# Mutations at the interface of a minibinder with a UBP-type domain

The starting design was a 70-residue, four-helix minibinder set against strands and adjoining loops of a UBP-type domain-containing protein. All structures were modelled, and every effect on binding is a prediction drawn from them, not a measurement.

Target sequence: MSECPHVLDLPRPEPERLSDTCLVCRAEGTHPVQLRICLTCGHVGCCDSSPGRHASHHSQQEGHPVMRTLEHGESWRWCFADGSIV

Starting binder sequence: DHEIKEFFKEWNEEVGDDPDKMYYKFKDYAKKNPDSYLVRKFKRLLDKHRERLKKYLSPNKLKELYRLLN

The two are predicted to dock like this:
Amino acid sequence: MSECPHVLDLPRPEPERLSDTCLVCRAEGTHPVQLRICLTCGHVGCCDSSPGRHASHHSQQEGHPVMRTLEHGESWRWCFADGSIV
Amino acid sequence: DHEIKEFFKEWNEEVGDDPDKMYYKFKDYAKKNPDSYLVRKFKRLLDKHRERLKKYLSPNKLKELYRLLN
Repeated sequence: MSECPHVLDLPRPEPERLSDTCLVCRAEGTHPVQLRICLTCGHVGCCDSSPGRHASHHSQQEGHPVMRTLEHGESWRWCFADGSIV
Repeated sequence: DHEIKEFFKEWNEEVGDDPDKMYYKFKDYAKKNPDSYLVRKFKRLLDKHRERLKKYLSPNKLKELYRLLN
């Protein structure tokens, strides 16, 4: 079994979050359910259970496939390209 | 964490690739299939690797799964 190649290309150290919340949600007047941080650039977007789905939209728009959850007490990463935890 | 990542990949294949629903779907699956291979594998991970599982499941989620499975 091979490791996800998108993880191997991530910057070290992980980027700082660019905001404390999903700024696109604020601009659109929607509420995030949970937040995610893009591990390529630090973009903070809402999860797919949120009306905005801004983390997955960011991944699609920018080609940044790996994010980490910002859900309190958890630290898993997800690769949108592989469709799996990485 | 190779064993734990392998479990989550097997889990993705069983219930789908939606990270926001994986926990809740696993709870429902475990209630319906308590003797399944995946549930038995998770019980072994919970007994053997609980501290490492904390990277992937919050304390509240682990507590609920432990109570459900025991």

Binder Phe8 and Tyr56 rested on target Ile85, while binder Pro19 lay against target Trp76 and Trp78. Beside this hydrophobic surface, salt bridges joined binder Asp20 to target Arg36, and binder Lys61 to target Glu71 and Glu74.

Each variant was made from, and compared with, the best design up to that point, called the reference. Residues below belong to the binder unless assigned to the target.

## Asp20→Gln

Besides its salt bridge, Asp20 in helix 2 touched target Cys47 and hydrogen-bonded to the backbone of target Asp48. The glutamine variant ranked lower. It could not be placed reliably, perhaps because the negative charge had helped to position the helix.

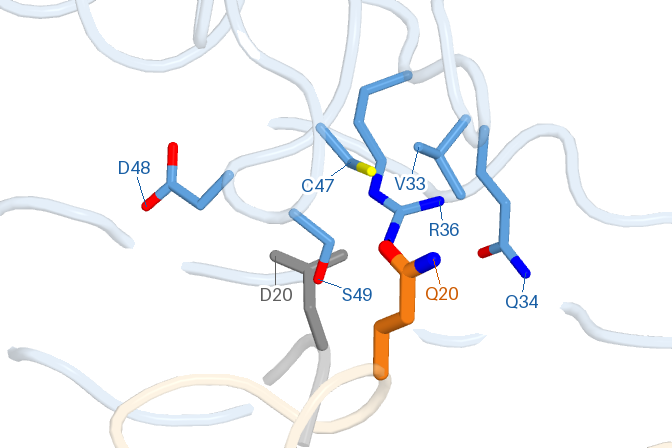
Asp20→Gln near target Arg36, Cys47 and Asp48, with the old side chain gray, the new one orange and target residues blue. Each close-up shows one of several predicted models, with close polar atoms joined by dashes; the text goes by what most predictions agree on, which may be fewer bonds.

## Lys21→Asp

Lys21, also in helix 2, had no stable partner on the target. Reversing its charge gave a variant that ranked higher and became the reference. Asp21 only grazed target Ser49, but Lys5 gained contact with target Ile85 and Lys9 with the backbone of target Asp82, so the benefit may have been indirect.

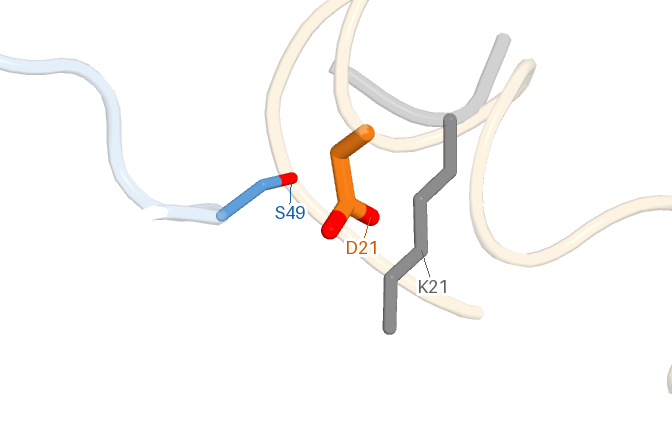
Lys21→Asp beside target Ser49.

## Tyr56→Trp

Tyr56 in helix 3 lay against target Trp76 and Ile85, its backbone hydrogen-bonded to the former. With tryptophan, the design ranked far lower. No dependable binding mode emerged, suggesting that the larger ring did not fit.

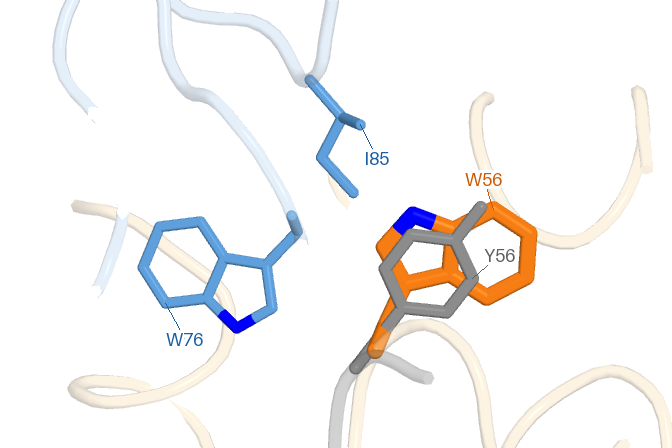
Tyr56→Trp with target Trp76 and Ile85.

## Asn12→Gln

Asn12 in helix 1 touched target Trp78 and Gly83. The glutamine variant ranked far lower, and its placement was uncertain. Since the amide was preserved, the extra length was the likely problem.

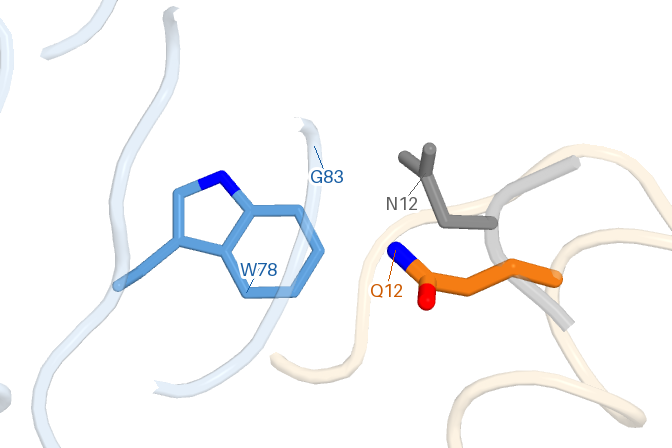
Asn12→Gln near target Trp78 and Gly83.

## Asp17→Gly

Asp17, in the loop before helix 2, sat near the similarly charged target Asp48. The glycine variant ranked far higher and was carried forward. Gly17 only brushed target Trp78, so the gain probably came from relieved repulsion or from the wider range of backbone angles open to glycine.

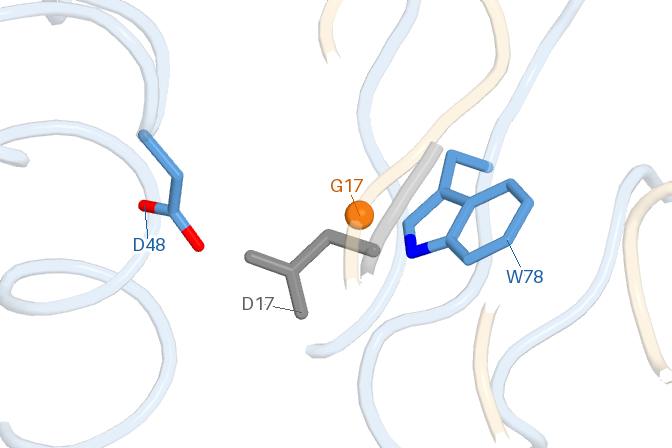
Asp17→Gly with target Asp48 and Trp78.

## Lys5→Arg

Lys5 in helix 1 leaned on target Ile85. Arginine ranked about level with it and was not retained. It made the same contact, as might be expected of another long, basic side chain.

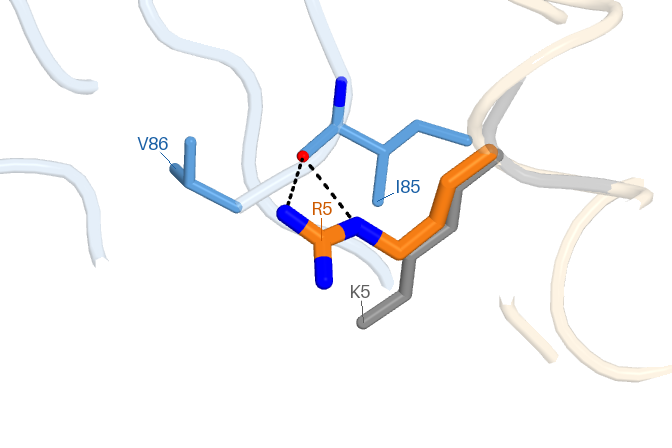
Lys5→Arg beside target Ile85 and Val86.

## Asp20→Lys

Asp20 now touched target Gln34, paired with target Arg36 and lay near target Glu71. Lysine here ranked far lower. It formed salt bridges with target Glu71 and Glu74, while Lys61 lost both. The new charge apparently competed for existing partners while giving up target Arg36.

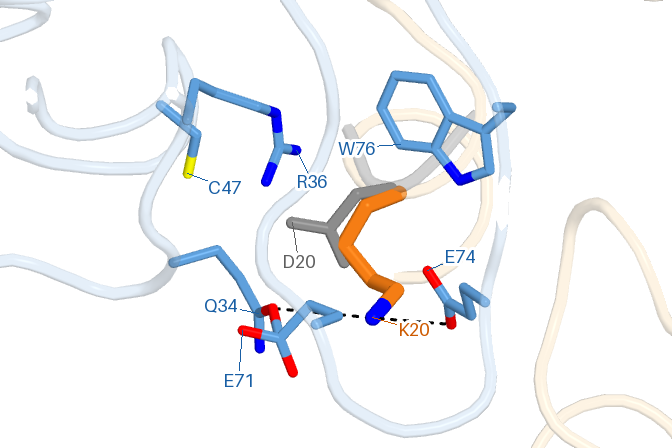
Asp20→Lys among target Gln34, Arg36, Glu71 and Glu74.

## Asp18→His

The loop residue Asp18 formed a salt bridge with target Arg36 and lay against target Trp76 and Trp78. The histidine variant ranked far lower. His18 additionally reached target Met67 and Phe80 but offered target Arg36 only a hydrogen bond, suggesting that packing could not replace the charge.

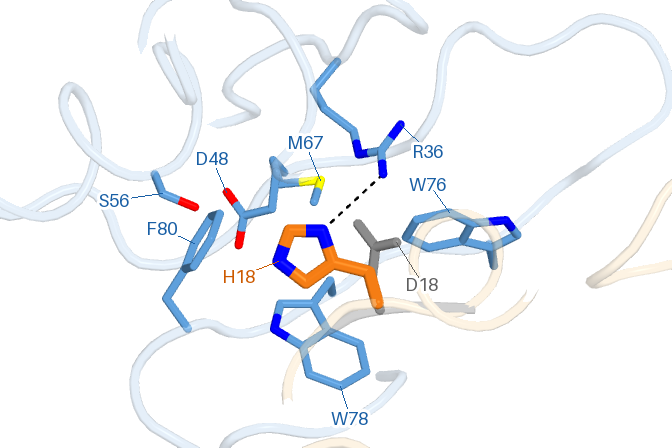
Asp18→His among target Arg36, Met67, Trp76, Trp78 and Phe80.

## Leu57→Lys

Leu57, in the loop after helix 3, made only glancing contact with target Glu74. With lysine, the design ranked far lower and had no well-defined position on the target. So slight a contact did not explain this; leucine may instead have supported the binder's own fold.

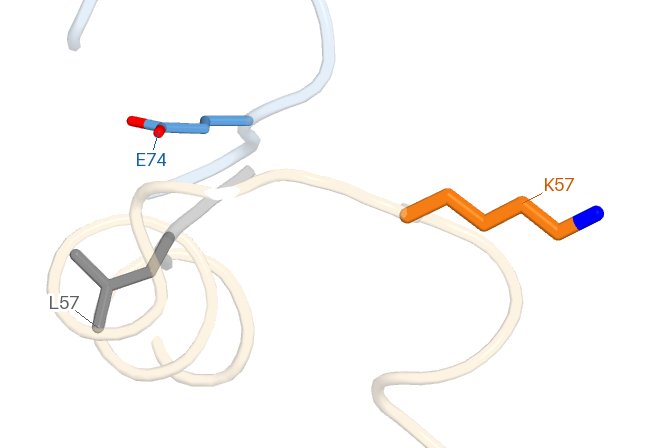
Leu57→Lys near target Glu74, with the variant superimposed on the reference's pose.

## Asp18→Trp

This mutation put a large aromatic ring where Asp18 paired with target Arg36. The variant ranked far lower. Trp18 spread onto target Cys47, Asp48, Met67 and Phe80, but the salt bridge disappeared, as did the Tyr56 hydrogen bond to target Trp76. Its bulk may have compounded the loss of charge.

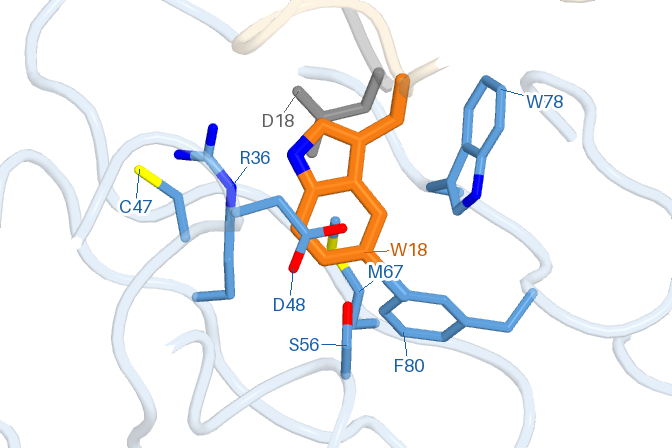
Asp18→Trp among target Arg36, Cys47, Met67, Trp78 and Phe80.

## Ser58→Asp

The loop residue Ser58 touched target Glu74 and hydrogen-bonded to it through the binder backbone. The aspartate variant ranked higher, becoming the reference. The hydrogen bond persisted and Tyr24 gained contact with target Ser49. However, Asp58 lay near the acidic target Glu71 and Glu74, and Asp20 lost its salt bridge, so the contacts offered no clear explanation.

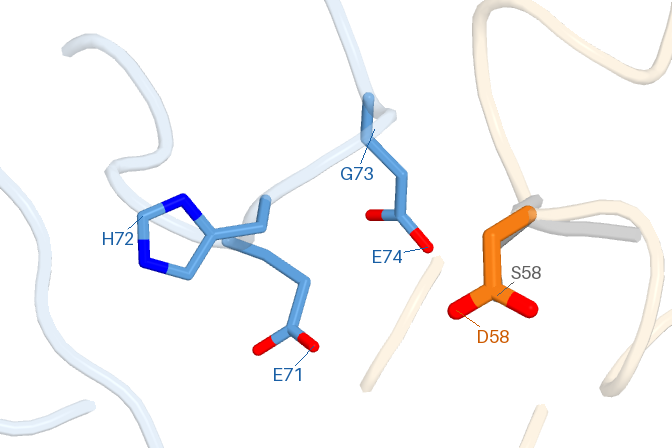
Ser58→Asp beside the target loop from Glu71 to Glu74.

## Asp18→Gln

In the new reference, Asp18 still paired with target Arg36 beside the two target tryptophans. Glutamine ranked lower. It hydrogen-bonded to target Arg36 and Asp48, but a neutral amide was probably an incomplete substitute for the carboxylate, even though Asp20 and Asp21 now paired with that arginine.

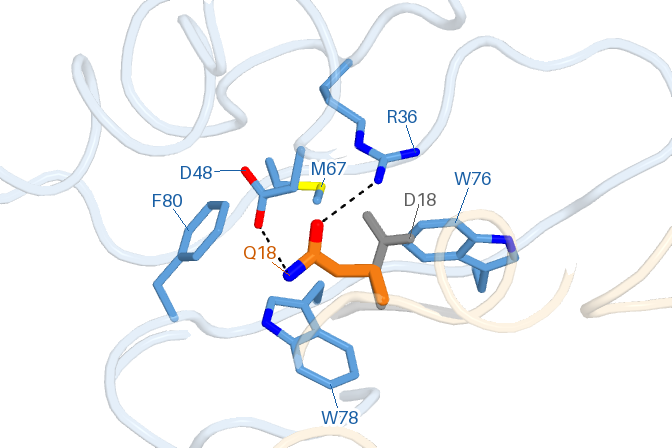
Asp18→Gln with target Arg36, Asp48, Trp76 and Trp78.

## Asp18→His in the Asp58 background

Histidine again replaced Asp18, the partner of target Arg36. This variant also ranked far lower. His18 nestled against target Met67, Trp76, Trp78 and Phe80 without bonding to the arginine. As with every mutation at position 18, Lys61 lost its salt bridge to target Glu71, suggesting an effect beyond the immediate site.

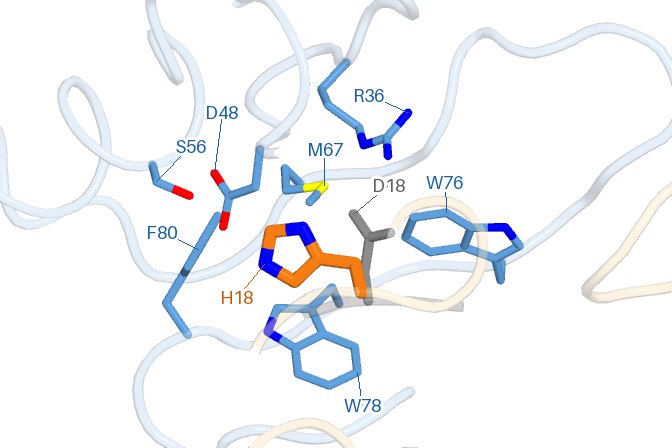
Asp18→His near target Arg36, Met67, Trp76, Trp78 and Phe80.

## Gly17→Tyr

Gly17 scarcely met target Trp78. With tyrosine in its place, the design ranked far lower and yielded no reliable complex. Tyrosine is also uncharged, so glycine's advantage probably involved its size or flexibility.

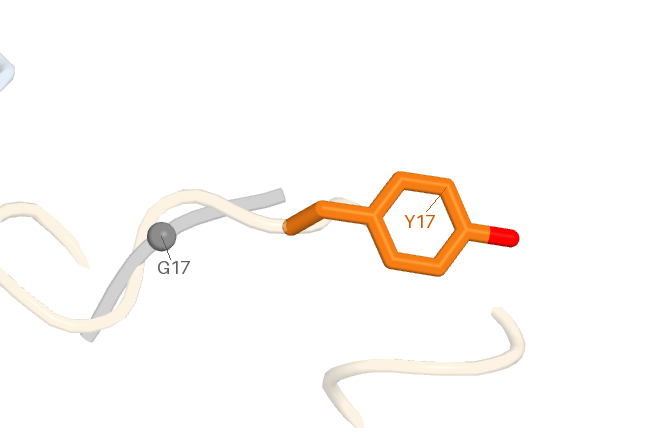
Gly17→Tyr, with no target residue near enough to be drawn.

## Asp58→Asn

Asp58 lay near target Glu71 and Glu74, its backbone bonded to the latter. Asparagine left the ranking essentially unchanged, and the reference kept aspartate. The backbone bond survived, implying that charge mattered little here.

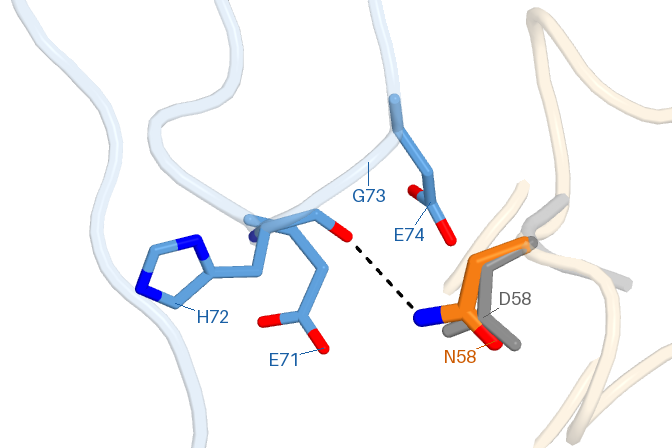
Asp58→Asn beside target Glu71 and Glu74.

## Asp21→Ser

By this stage, Asp21 touched target Asp48 and hydrogen-bonded to both the backbone and side chain of target Ser49. The serine variant ranked far lower. Ser21 hardly reached target Ser49, and the missing hydrogen bonds were the likely cause.

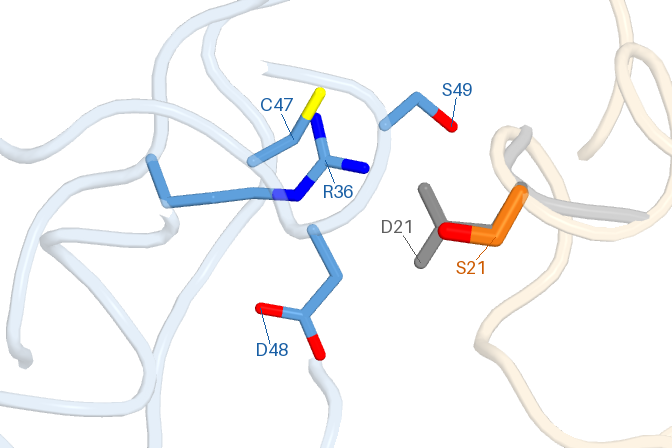
Asp21→Ser near target Asp48 and Ser49.

## Lys55→Asn

Lys55 in helix 3 shared a backbone-to-backbone hydrogen bond with target Ser75. The asparagine variant ranked about the same and was not carried forward. Asn55 only skimmed target Ser75 and Trp76; either the bond contributed little, or new contacts elsewhere, such as Tyr24 with target Gln34, compensated.

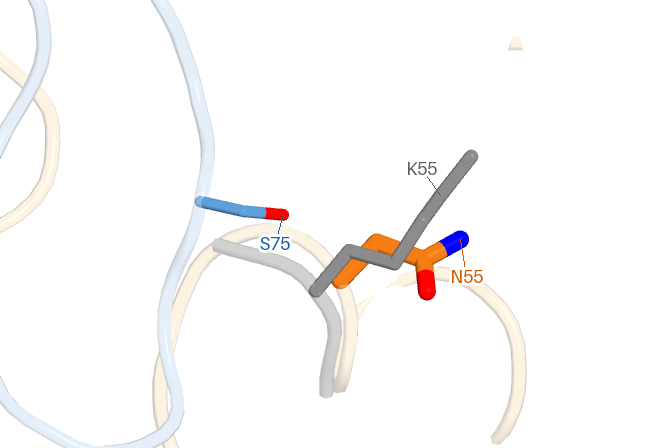
Lys55→Asn beside target Ser75.

## Leu57→Arg

Leu57 still lay just within reach of target Glu74. Arginine at this position ranked far lower. It formed a salt bridge with that glutamate, while Lys61 lost its own. Together with the lysine result, this suggested that the loop needed a hydrophobic residue here or tolerated added positive charge poorly.

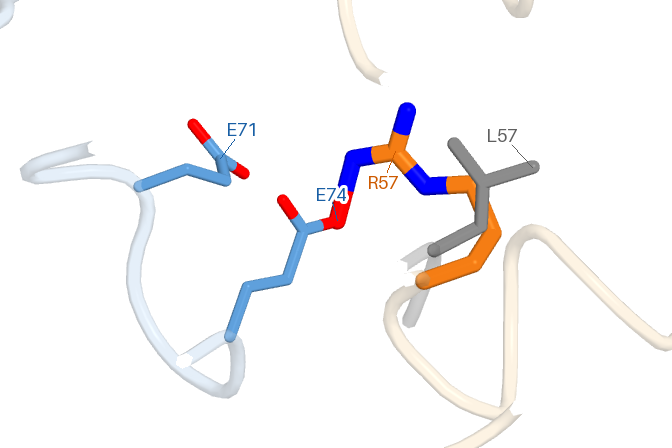
Leu57→Arg with target Glu71 and Glu74.

## Asn12→Val

Asn12 now rested on target Trp78 alone. The valine variant ranked far lower, with no trustworthy arrangement on the target. Valine is branched and nonpolar, and the longer glutamine had also fared badly, so both the shape and polarity of asparagine may have mattered.

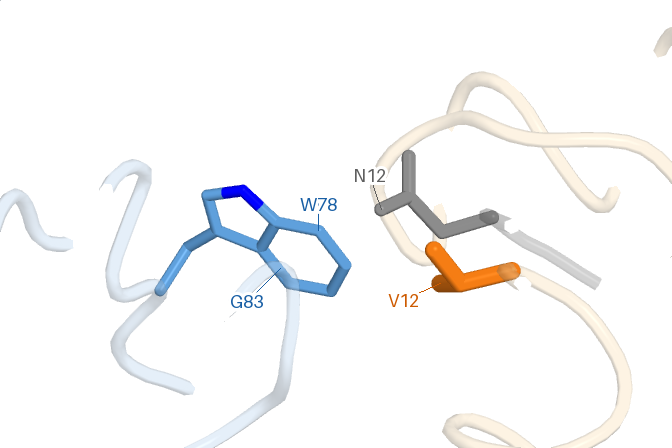
Asn12→Val near target Trp78 and Gly83.

## The design combining Asp17→Gly, Lys21→Asp and Ser58→Asp

The best design of the series carried these three mutations. It ranked far higher than the start, and its interface was predicted with confidence.

Final binder sequence: DHEIKEFFKEWNEEVGGDPDDMYYKFKDYAKKNPDSYLVRKFKRLLDKHRERLKKYLDPNKLKELYRLLN

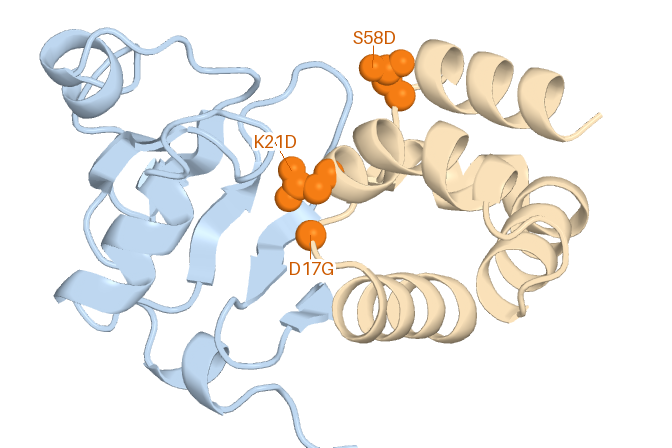
The final complex, with the target pale blue, the binder pale orange and the side chains that differ from the start as orange spheres.

The predictions favored a binder that covered target Trp76, Trp78 and Ile85 with the rings of Phe8, Pro19 and Tyr56, flanked by short polar side chains. These were Asp18 paired with target Arg36, Asp21 hydrogen-bonded to target Ser49, Asp20 beside target Gln34 and Asn12 against target Trp78. Glycine was preferred at position 17 and leucine at 57, with Lys61 left to pair with target Glu71 and Glu74. Position 58 accepted aspartate or asparagine, position 5 either lysine or arginine, and position 55 lysine or asparagine.

The predictions disfavored larger side chains at positions 12, 17 and 56, valine at 12, loss of the carboxylate at 18, 20 or 21, and positive charge at 20 or 57. Extra contacts did not improve predicted binding when they came at the expense of the salt bridges made by Asp18 or Lys61.